Student: One target tyrosine touches four CDR-H3 residues of this antibody Fv. The target is a bacterial repeat domain-containing protein from Flavobacterium, possibly just one domain.

Target: MKKVVVFFLIVMTSMSCSNDDGNNFHYEYIPVDSVVLPSEFKKDSIYELPFKYVRPTTCHFFDGFYYDRNSNIRTIAIVNGVVEQDNCTTAPINPMTEILRFIPTTEASYIFKLWKGEDSNGNDIYDEIEVPVVP

Starting design: VH: QITLKESGPTLVKPTQTLTLTCSFSGFSLSKAFAAVGWIRQPPGKALEWLALIDFEDNKYHTTSLKTRLTISKDTSKNQVVLTMTNMDPVDTATYYCARADFESPTYNSGIDIWGQGTTVTVSS VL: ELVLTQPPSVSAAPGQKVTISCSGSSSNLRFTGVSWYQQLPGTAPKLLIYDDEPPESGIPDRFSGSKSGTSATLGITGLQTGDEADYYCGTWDRSLKEWVFGGGTELTVL

This is the structural model for those sequences.
Amino acid sequence: MKKVVVFFLIVMTSMSCSNDDGNNFHYEYIPVDSVVLPSEFKKDSIYELPFKYVRPTTCHFFDGFYYDRNSNIRTIAIVNGVVEQDNCTTAPINPMTEILRFIPTTEASYIFKLWKGEDSNGNDIYDEIEVPVVP
Amino acid sequence: QITLKESGPTLVKPTQTLTLTCSFSGFSLSKAFAAVGWIRQPPGKALEWLALIDFEDNKYHTTSLKTRLTISKDTSKNQVVLTMTNMDPVDTATYYCARADFESPTYNSGIDIWGQGTTVTVSS
Amino acid sequence: ELVLTQPPSVSAAPGQKVTISCSGSSSNLRFTGVSWYQQLPGTAPKLLIYDDEPPESGIPDRFSGSKSGTSATLGITGLQTGDEADYYCGTWDRSLKEWVFGGGTELTVL
Repeated sequence: MKKVVVFFLIVMTSMSCSNDDGNNFHYEYIPVDSVVLPSEFKKDSIYELPFKYVRPTTCHFFDGFYYDRNSNIRTIAIVNGVVEQDNCTTAPINPMTEILRFIPTTEASYIFKLWKGEDSNGNDIYDEIEVPVVP
Repeated sequence: QITLKESGPTLVKPTQTLTLTCSFSGFSLSKAFAAVGWIRQPPGKALEWLALIDFEDNKYHTTSLKTRLTISKDTSKNQVVLTMTNMDPVDTATYYCARADFESPTYNSGIDIWGQGTTVTVSS
Repeated sequence: ELVLTQPPSVSAAPGQKVTISCSGSSSNLRFTGVSWYQQLPGTAPKLLIYDDEPPESGIPDRFSGSKSGTSATLGITGLQTGDEADYYCGTWDRSLKEWVFGGGTELTVL
């Protein structure tokens, strides 16, 4: 039958060509384009913070946030996995939106330190936004 | 203050199922971005992470023992339960429950509070 | 799969500096936090340091952490006999969705 023959040819071709695990990718930090933050947090309330970023290529996929705590500073970048293949093209420029869920519990204010990429000398660029916490 | 305490049998026979309970206080898995997990340590050996369950009931298990492990929580009792099937003498270890506190569910905070551990011996 | 490799043991005299390395088997270490744990003899482990942040409350400033590429390092200066313990690094493996510990390092103070 045509469908069975096509299936076996595809399977045989894939099996002979696919000796790899099929999950070869690496990670990249991606700059934060923007975020929507409230003017203040209410202590112990759950927030869903929309972060936007621009996906560099069609081989980039979202894999979470880089989120670092130091005192009341929260350093944030986007993490993408990047599929290792030859046919990656420039992705559409429309920003992707991903939600960072957050509970303010211990600090009187939070400083969100947003990674914006590197300058021409390779130094990291950050935007900083402080949000106070009310009871 | 935050505390975790392990309870359960200290002696099991090979092939039996081990059930360990972690009772905690000072935080809640219903209101915080937190997870409670289990780590074991055979005598004189390294720490081995086993499983964790988070505030949203997401469950993660070490790959090598995934088919033997079940983790669950009772949020109203502030308890997390680990079940490990088909016990063997090599599973003799101190079993710790421990907390990871996330102000965001990125699992990037470390395992900040540990119970004292309970020693489980598997012997016929 | 991320494997964390630590030296099995290190030793130094009181007052000296030691470093304990934690090497990742893949690139994932760069994109997740590395935490360090101290286990004194006969006790439960405790969190010392997260990444390169200041030590946890109650931990002396002579403990420090750093991370570079696929490697992390715990530094201890002004070594004291009370620092004799096992030290573990740990991190989250993003691809497997599981926590990973290093094999541990036994610190001896001579």

Tutor: That is Tyr67. Numbering is sequential along each chain; binder residues carry VH or VL, and the others are the target's. Every structure here, and every gain, loss or neutral effect, is a computational estimate rather than a measurement.

Student: What does VL Phe31Val do?

Tutor: It is predicted to boost binding, and this mutant becomes the working design. The CDR-L1 valine still lies against target Tyr27 and Tyr29 and adds Val79. VL Ser27 gains His26 and Tyr27, and VL Arg94 gains Val79, so the smaller side chain may let the loops settle closer.

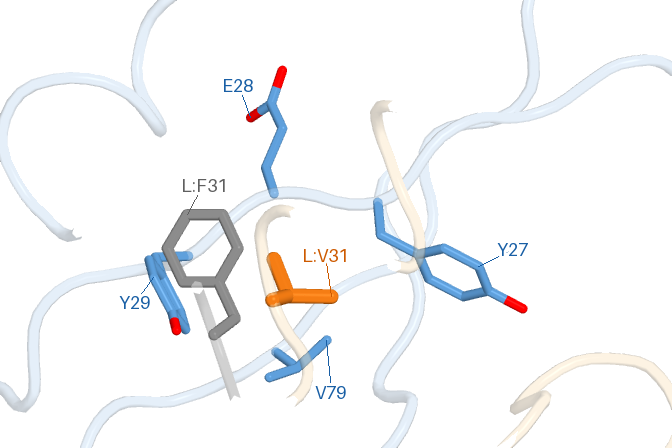
VL Phe31Val, with the old side chain gray, the new one orange, and target Tyr27, Tyr29 and Val79 blue. Here and below, any dashes link polar atoms that lie close in one sampled model; the text goes by what most predictions agree on, which may be fewer bonds.

Student: And VH Asp101Arg?

Tutor: It is predicted to diminish binding greatly and is dropped. This CDR-H3 aspartate has no steady target contact, yet the mutant cannot be placed reliably. The contacts don't explain why.

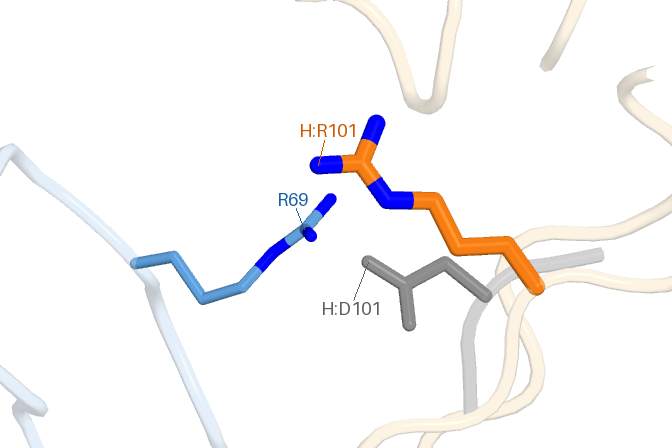
VH Asp101Arg with target Arg69.

Student: What about VL Arg94Trp?

Tutor: That mutant is predicted to bind far more weakly and is discarded. The CDR-L3 arginine forms a salt bridge with target Asp63, hydrogen-bonds to the backbone of Asp63 and Phe65, and rests on Tyr27 and Val79. Tryptophan lacks the charge and has fewer hydrogen-bond donors, which may be why no dependable pose emerges.

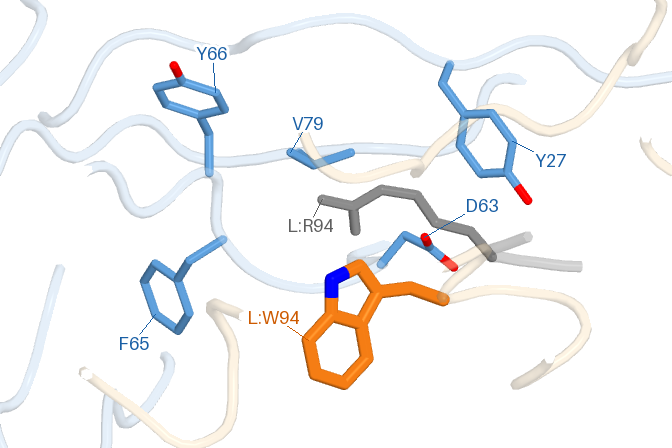
VL Arg94Trp laid onto the earlier pose, with target Asp63, Phe65 and Val79.

Student: How does VH Glu56Asp + VL Pro54Glu fare?

Tutor: The pair is predicted to boost binding, and both join the working design. VH Asp56 preserves the salt bridge to target Arg101. In CDR-L2, proline simply touches Asn70, whereas glutamate also hydrogen-bonds to it and contacts Asp68, despite their like charges. VL Asp52 and VL Glu53 no longer sit close to Asp68, perhaps easing repulsion. Neither mutation can be credited alone.

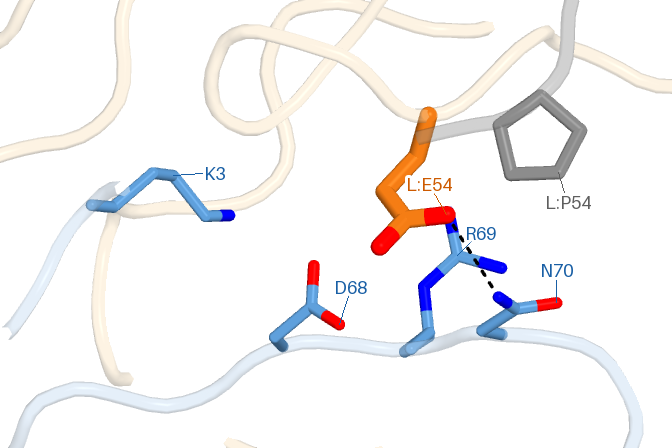
VL Pro54Glu with target Asp68 and Asn70, the old binder laid onto the new pose.

Student: What happens with VH Glu103Asp?

Tutor: It is predicted to diminish binding sharply, so glutamate stays. That CDR-H3 residue hydrogen-bonds to target Tyr67, pairs backbones with Ile103, lies against Arg69 and Phe102, and forms a salt bridge with Arg74. With the shorter aspartate, the pose shifts and only the salt bridge survives.

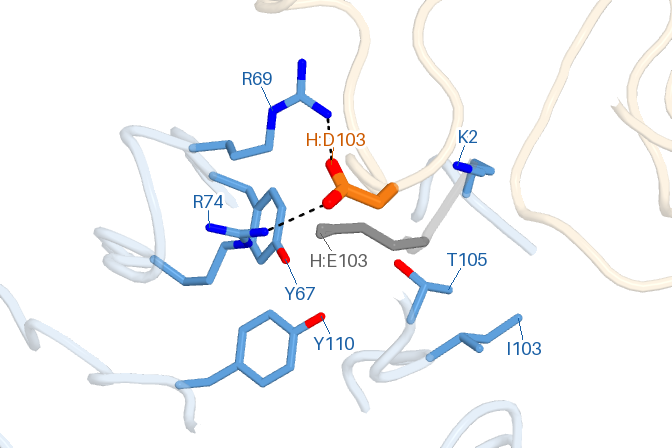
VH Glu103Asp with target Tyr67, Arg74 and Ile103.

Student: And VH Phe102His + VL Arg94Trp?

Tutor: This mutant is predicted to bind much more weakly and is dropped. It replaces both a ring resting on target Arg69 and the arginine holding Asp63, and its placement is uncertain. The tryptophan could suffice, given its earlier result, so the histidine's effect is unknown.

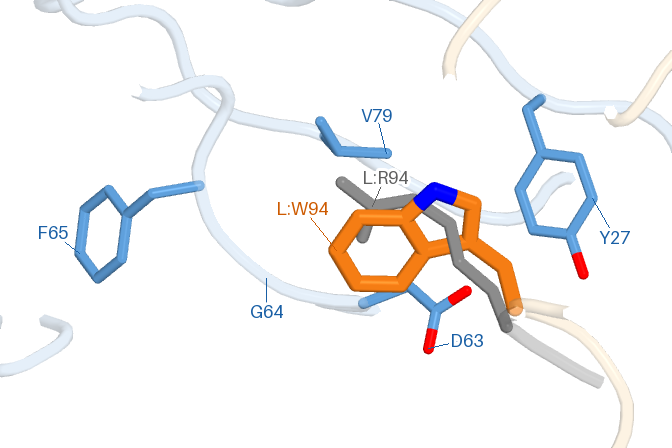
VL Arg94Trp with target Tyr27, Asp63 and Phe65.

Student: What of VH Phe102Lys + VL Tyr50Trp?

Tutor: Together they are predicted to diminish binding greatly, and neither is kept. Both original rings touch target Arg69. Lysine loses that contact, possibly through charge repulsion, while tryptophan keeps the packing but loses the framework tyrosine's hydrogen bond to the Arg69 backbone. Their effects can't be separated.

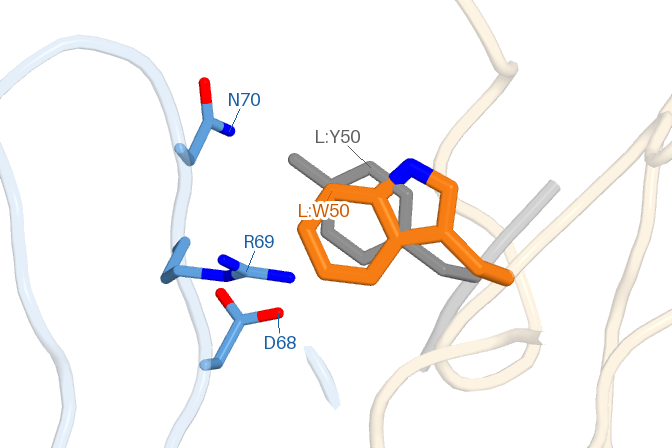
VL Tyr50Trp with target Asp68, Arg69 and Asn70.

Student: How about VL Asp51Ser?

Tutor: The mutant is predicted to bind more tightly and becomes the working design. The CDR-L2 aspartate presses against target Asp68, acid against acid. Neutral serine hydrogen-bonds to it instead, probably turning repulsion into attraction.

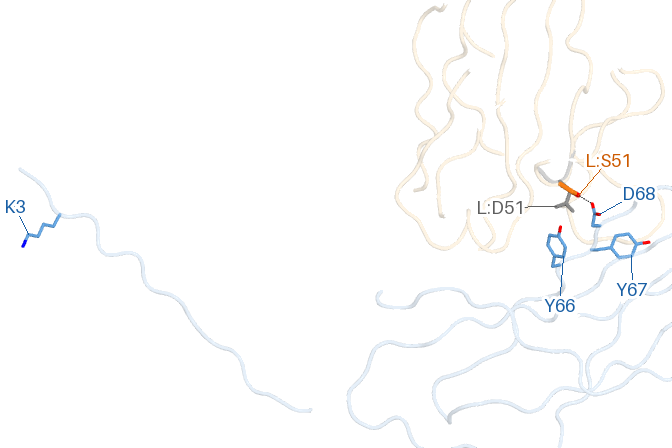
VL Asp51Ser with target Tyr66, Tyr67 and Asp68.

Student: What does VL Tyr50Asp do?

Tutor: It is predicted to diminish binding, so tyrosine remains. Aspartate gains a salt bridge to target Arg69 but gives up the ring's packing and the hydroxyl's hydrogen bonds, and VH Phe102 loses Arg69 too. A charge pair apparently cannot replace those contacts.

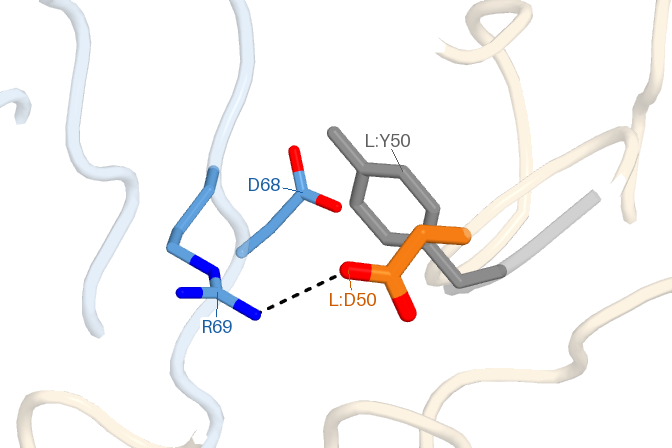
VL Tyr50Asp with target Asp68 and Arg69.

Student: And VH Ala32Tyr?

Tutor: Predicted binding is essentially unchanged, and alanine stays. It only grazes target Ile103 from CDR-H1, whereas tyrosine lies against Ile103 and Thr105. The added contact brings no evident benefit.

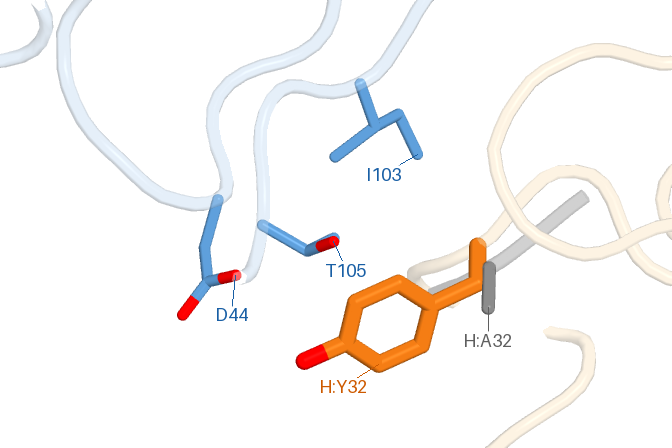
VH Ala32Tyr with target Ile103 and Thr105.

Student: What about VH Pro105Asn + VL Val31Tyr?

Tutor: That mutant is predicted to bind more weakly and is set aside. Asparagine touches target Arg101 as proline does, but VH Ser104 loses its hydrogen bond to the Arg101 backbone. Tyrosine gains Val11 and a hydrogen bond to the Tyr27 backbone but loses Val79, while VL Ser27 loses His26 and its own bond to Tyr27. Either mutation could be responsible.

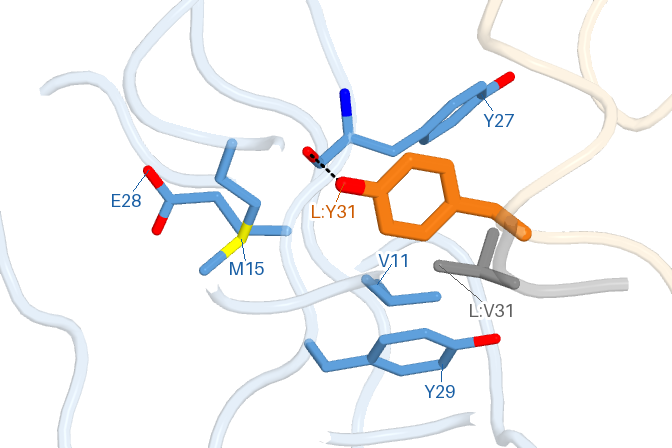
VL Val31Tyr with target Val11, Tyr27 and Tyr29, the old binder laid onto the new pose.

Student: What does VH Glu103Asp do in the present working design?

Tutor: Here it is predicted to leave binding about the same, and it isn't adopted. Aspartate retains the contacts with target Tyr67, Arg74, Phe102 and Ile103, though with less packing. VH Asp112 gains a salt bridge to Arg69 as VL Tyr50 loses a hydrogen bond to it. Only VL Asp51Ser distinguishes this background from the earlier one, so the shorter acid's cost seems to depend on context and pose.

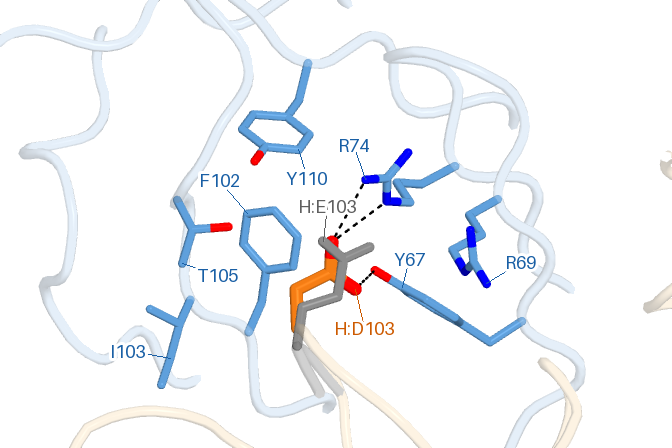
VH Glu103Asp with target Tyr67, Arg74, Phe102 and Ile103.

Student: And VH Ala32Glu?

Tutor: It is predicted to diminish binding and is dropped. Both side chains merely brush target Ile103, so the contacts offer no explanation.

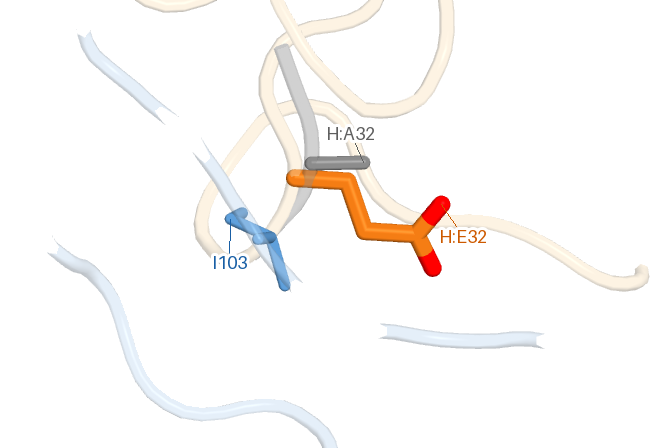
VH Ala32Glu with target Ile103.

Student: How does VH Phe33Asn fare?

Tutor: This mutant is predicted to bind far more weakly, so phenylalanine stays. Its ring spans target Ile46, Arg101, Phe102 and Ile103, while asparagine reaches only Ile103. A small polar group probably leaves this largely hydrophobic patch poorly covered.

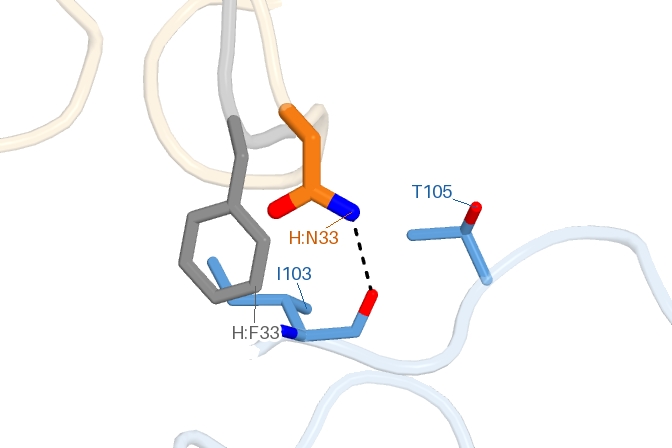
VH Phe33Asn with target Ile103 and Thr105, the old binder laid onto the new pose.

Student: What about VH Glu103Asp + VL Val31Phe?

Tutor: The pair is predicted to diminish binding and isn't kept. Aspartate holds its main contacts, but phenylalanine loses target Val79, the pose shifts, VH Phe102 leaves Arg69, and VL Ser27 loses His26 and its hydrogen bond to Tyr27. Since the aspartate alone is neutral in this background, the bulky ring is the likelier cause.

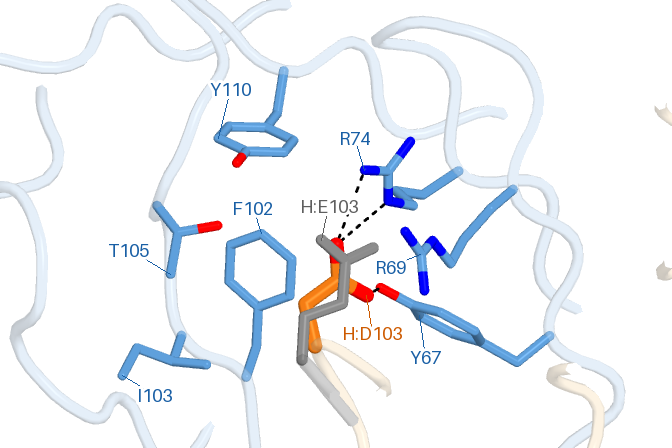
VH Glu103Asp with target Tyr67, Arg69 and Arg74.

Student: Which design comes out best?

Tutor: The one carrying VH Glu56Asp + VL Phe31Val + VL Asp51Ser + VL Pro54Glu. It is predicted to bind far more tightly than the start, with a confidently modelled interface.

Final design: VH: QITLKESGPTLVKPTQTLTLTCSFSGFSLSKAFAAVGWIRQPPGKALEWLALIDFDDNKYHTTSLKTRLTISKDTSKNQVVLTMTNMDPVDTATYYCARADFESPTYNSGIDIWGQGTTVTVSS VL: ELVLTQPPSVSAAPGQKVTISCSGSSSNLRVTGVSWYQQLPGTAPKLLIYSDEEPESGIPDRFSGSKSGTSATLGITGLQTGDEADYYCGTWDRSLKEWVFGGGTELTVL

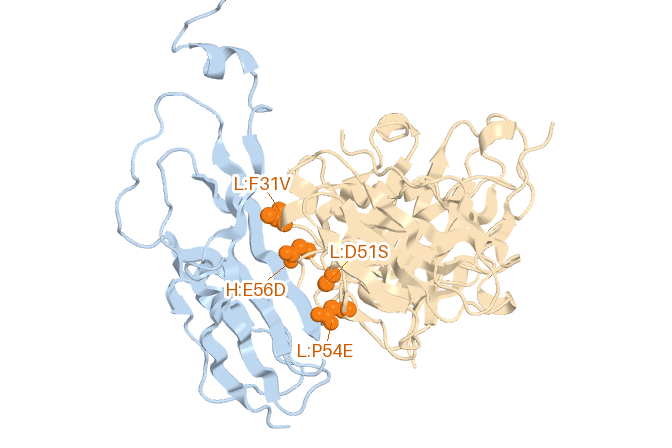
The final complex, with the target pale blue, the binder pale orange and side chains that differ from the start as orange spheres.

Student: So what does this target want from a binder?

Tutor: The predictions favor an aromatic ring at VH 33 over the target's Ile46 and Ile103 patch, and arginine at VL 94 for Asp63 and the nearby backbone. They favor acids at VH 56 and VH 103 facing Arg101 and Arg74, with glutamate the safer choice at VH 103, and they favor keeping VH Phe102 and VL Tyr50 around Arg69. Compact valine suits VL 31 beside Tyr27, Tyr29 and Val79, and a small, neutral hydrogen-bonding side chain suits VL 51 beside Asp68. They argue against bulky rings at VL 31 or VL 94, acids at VL 50, VL 51 or VH 32, and arginine at VH 101.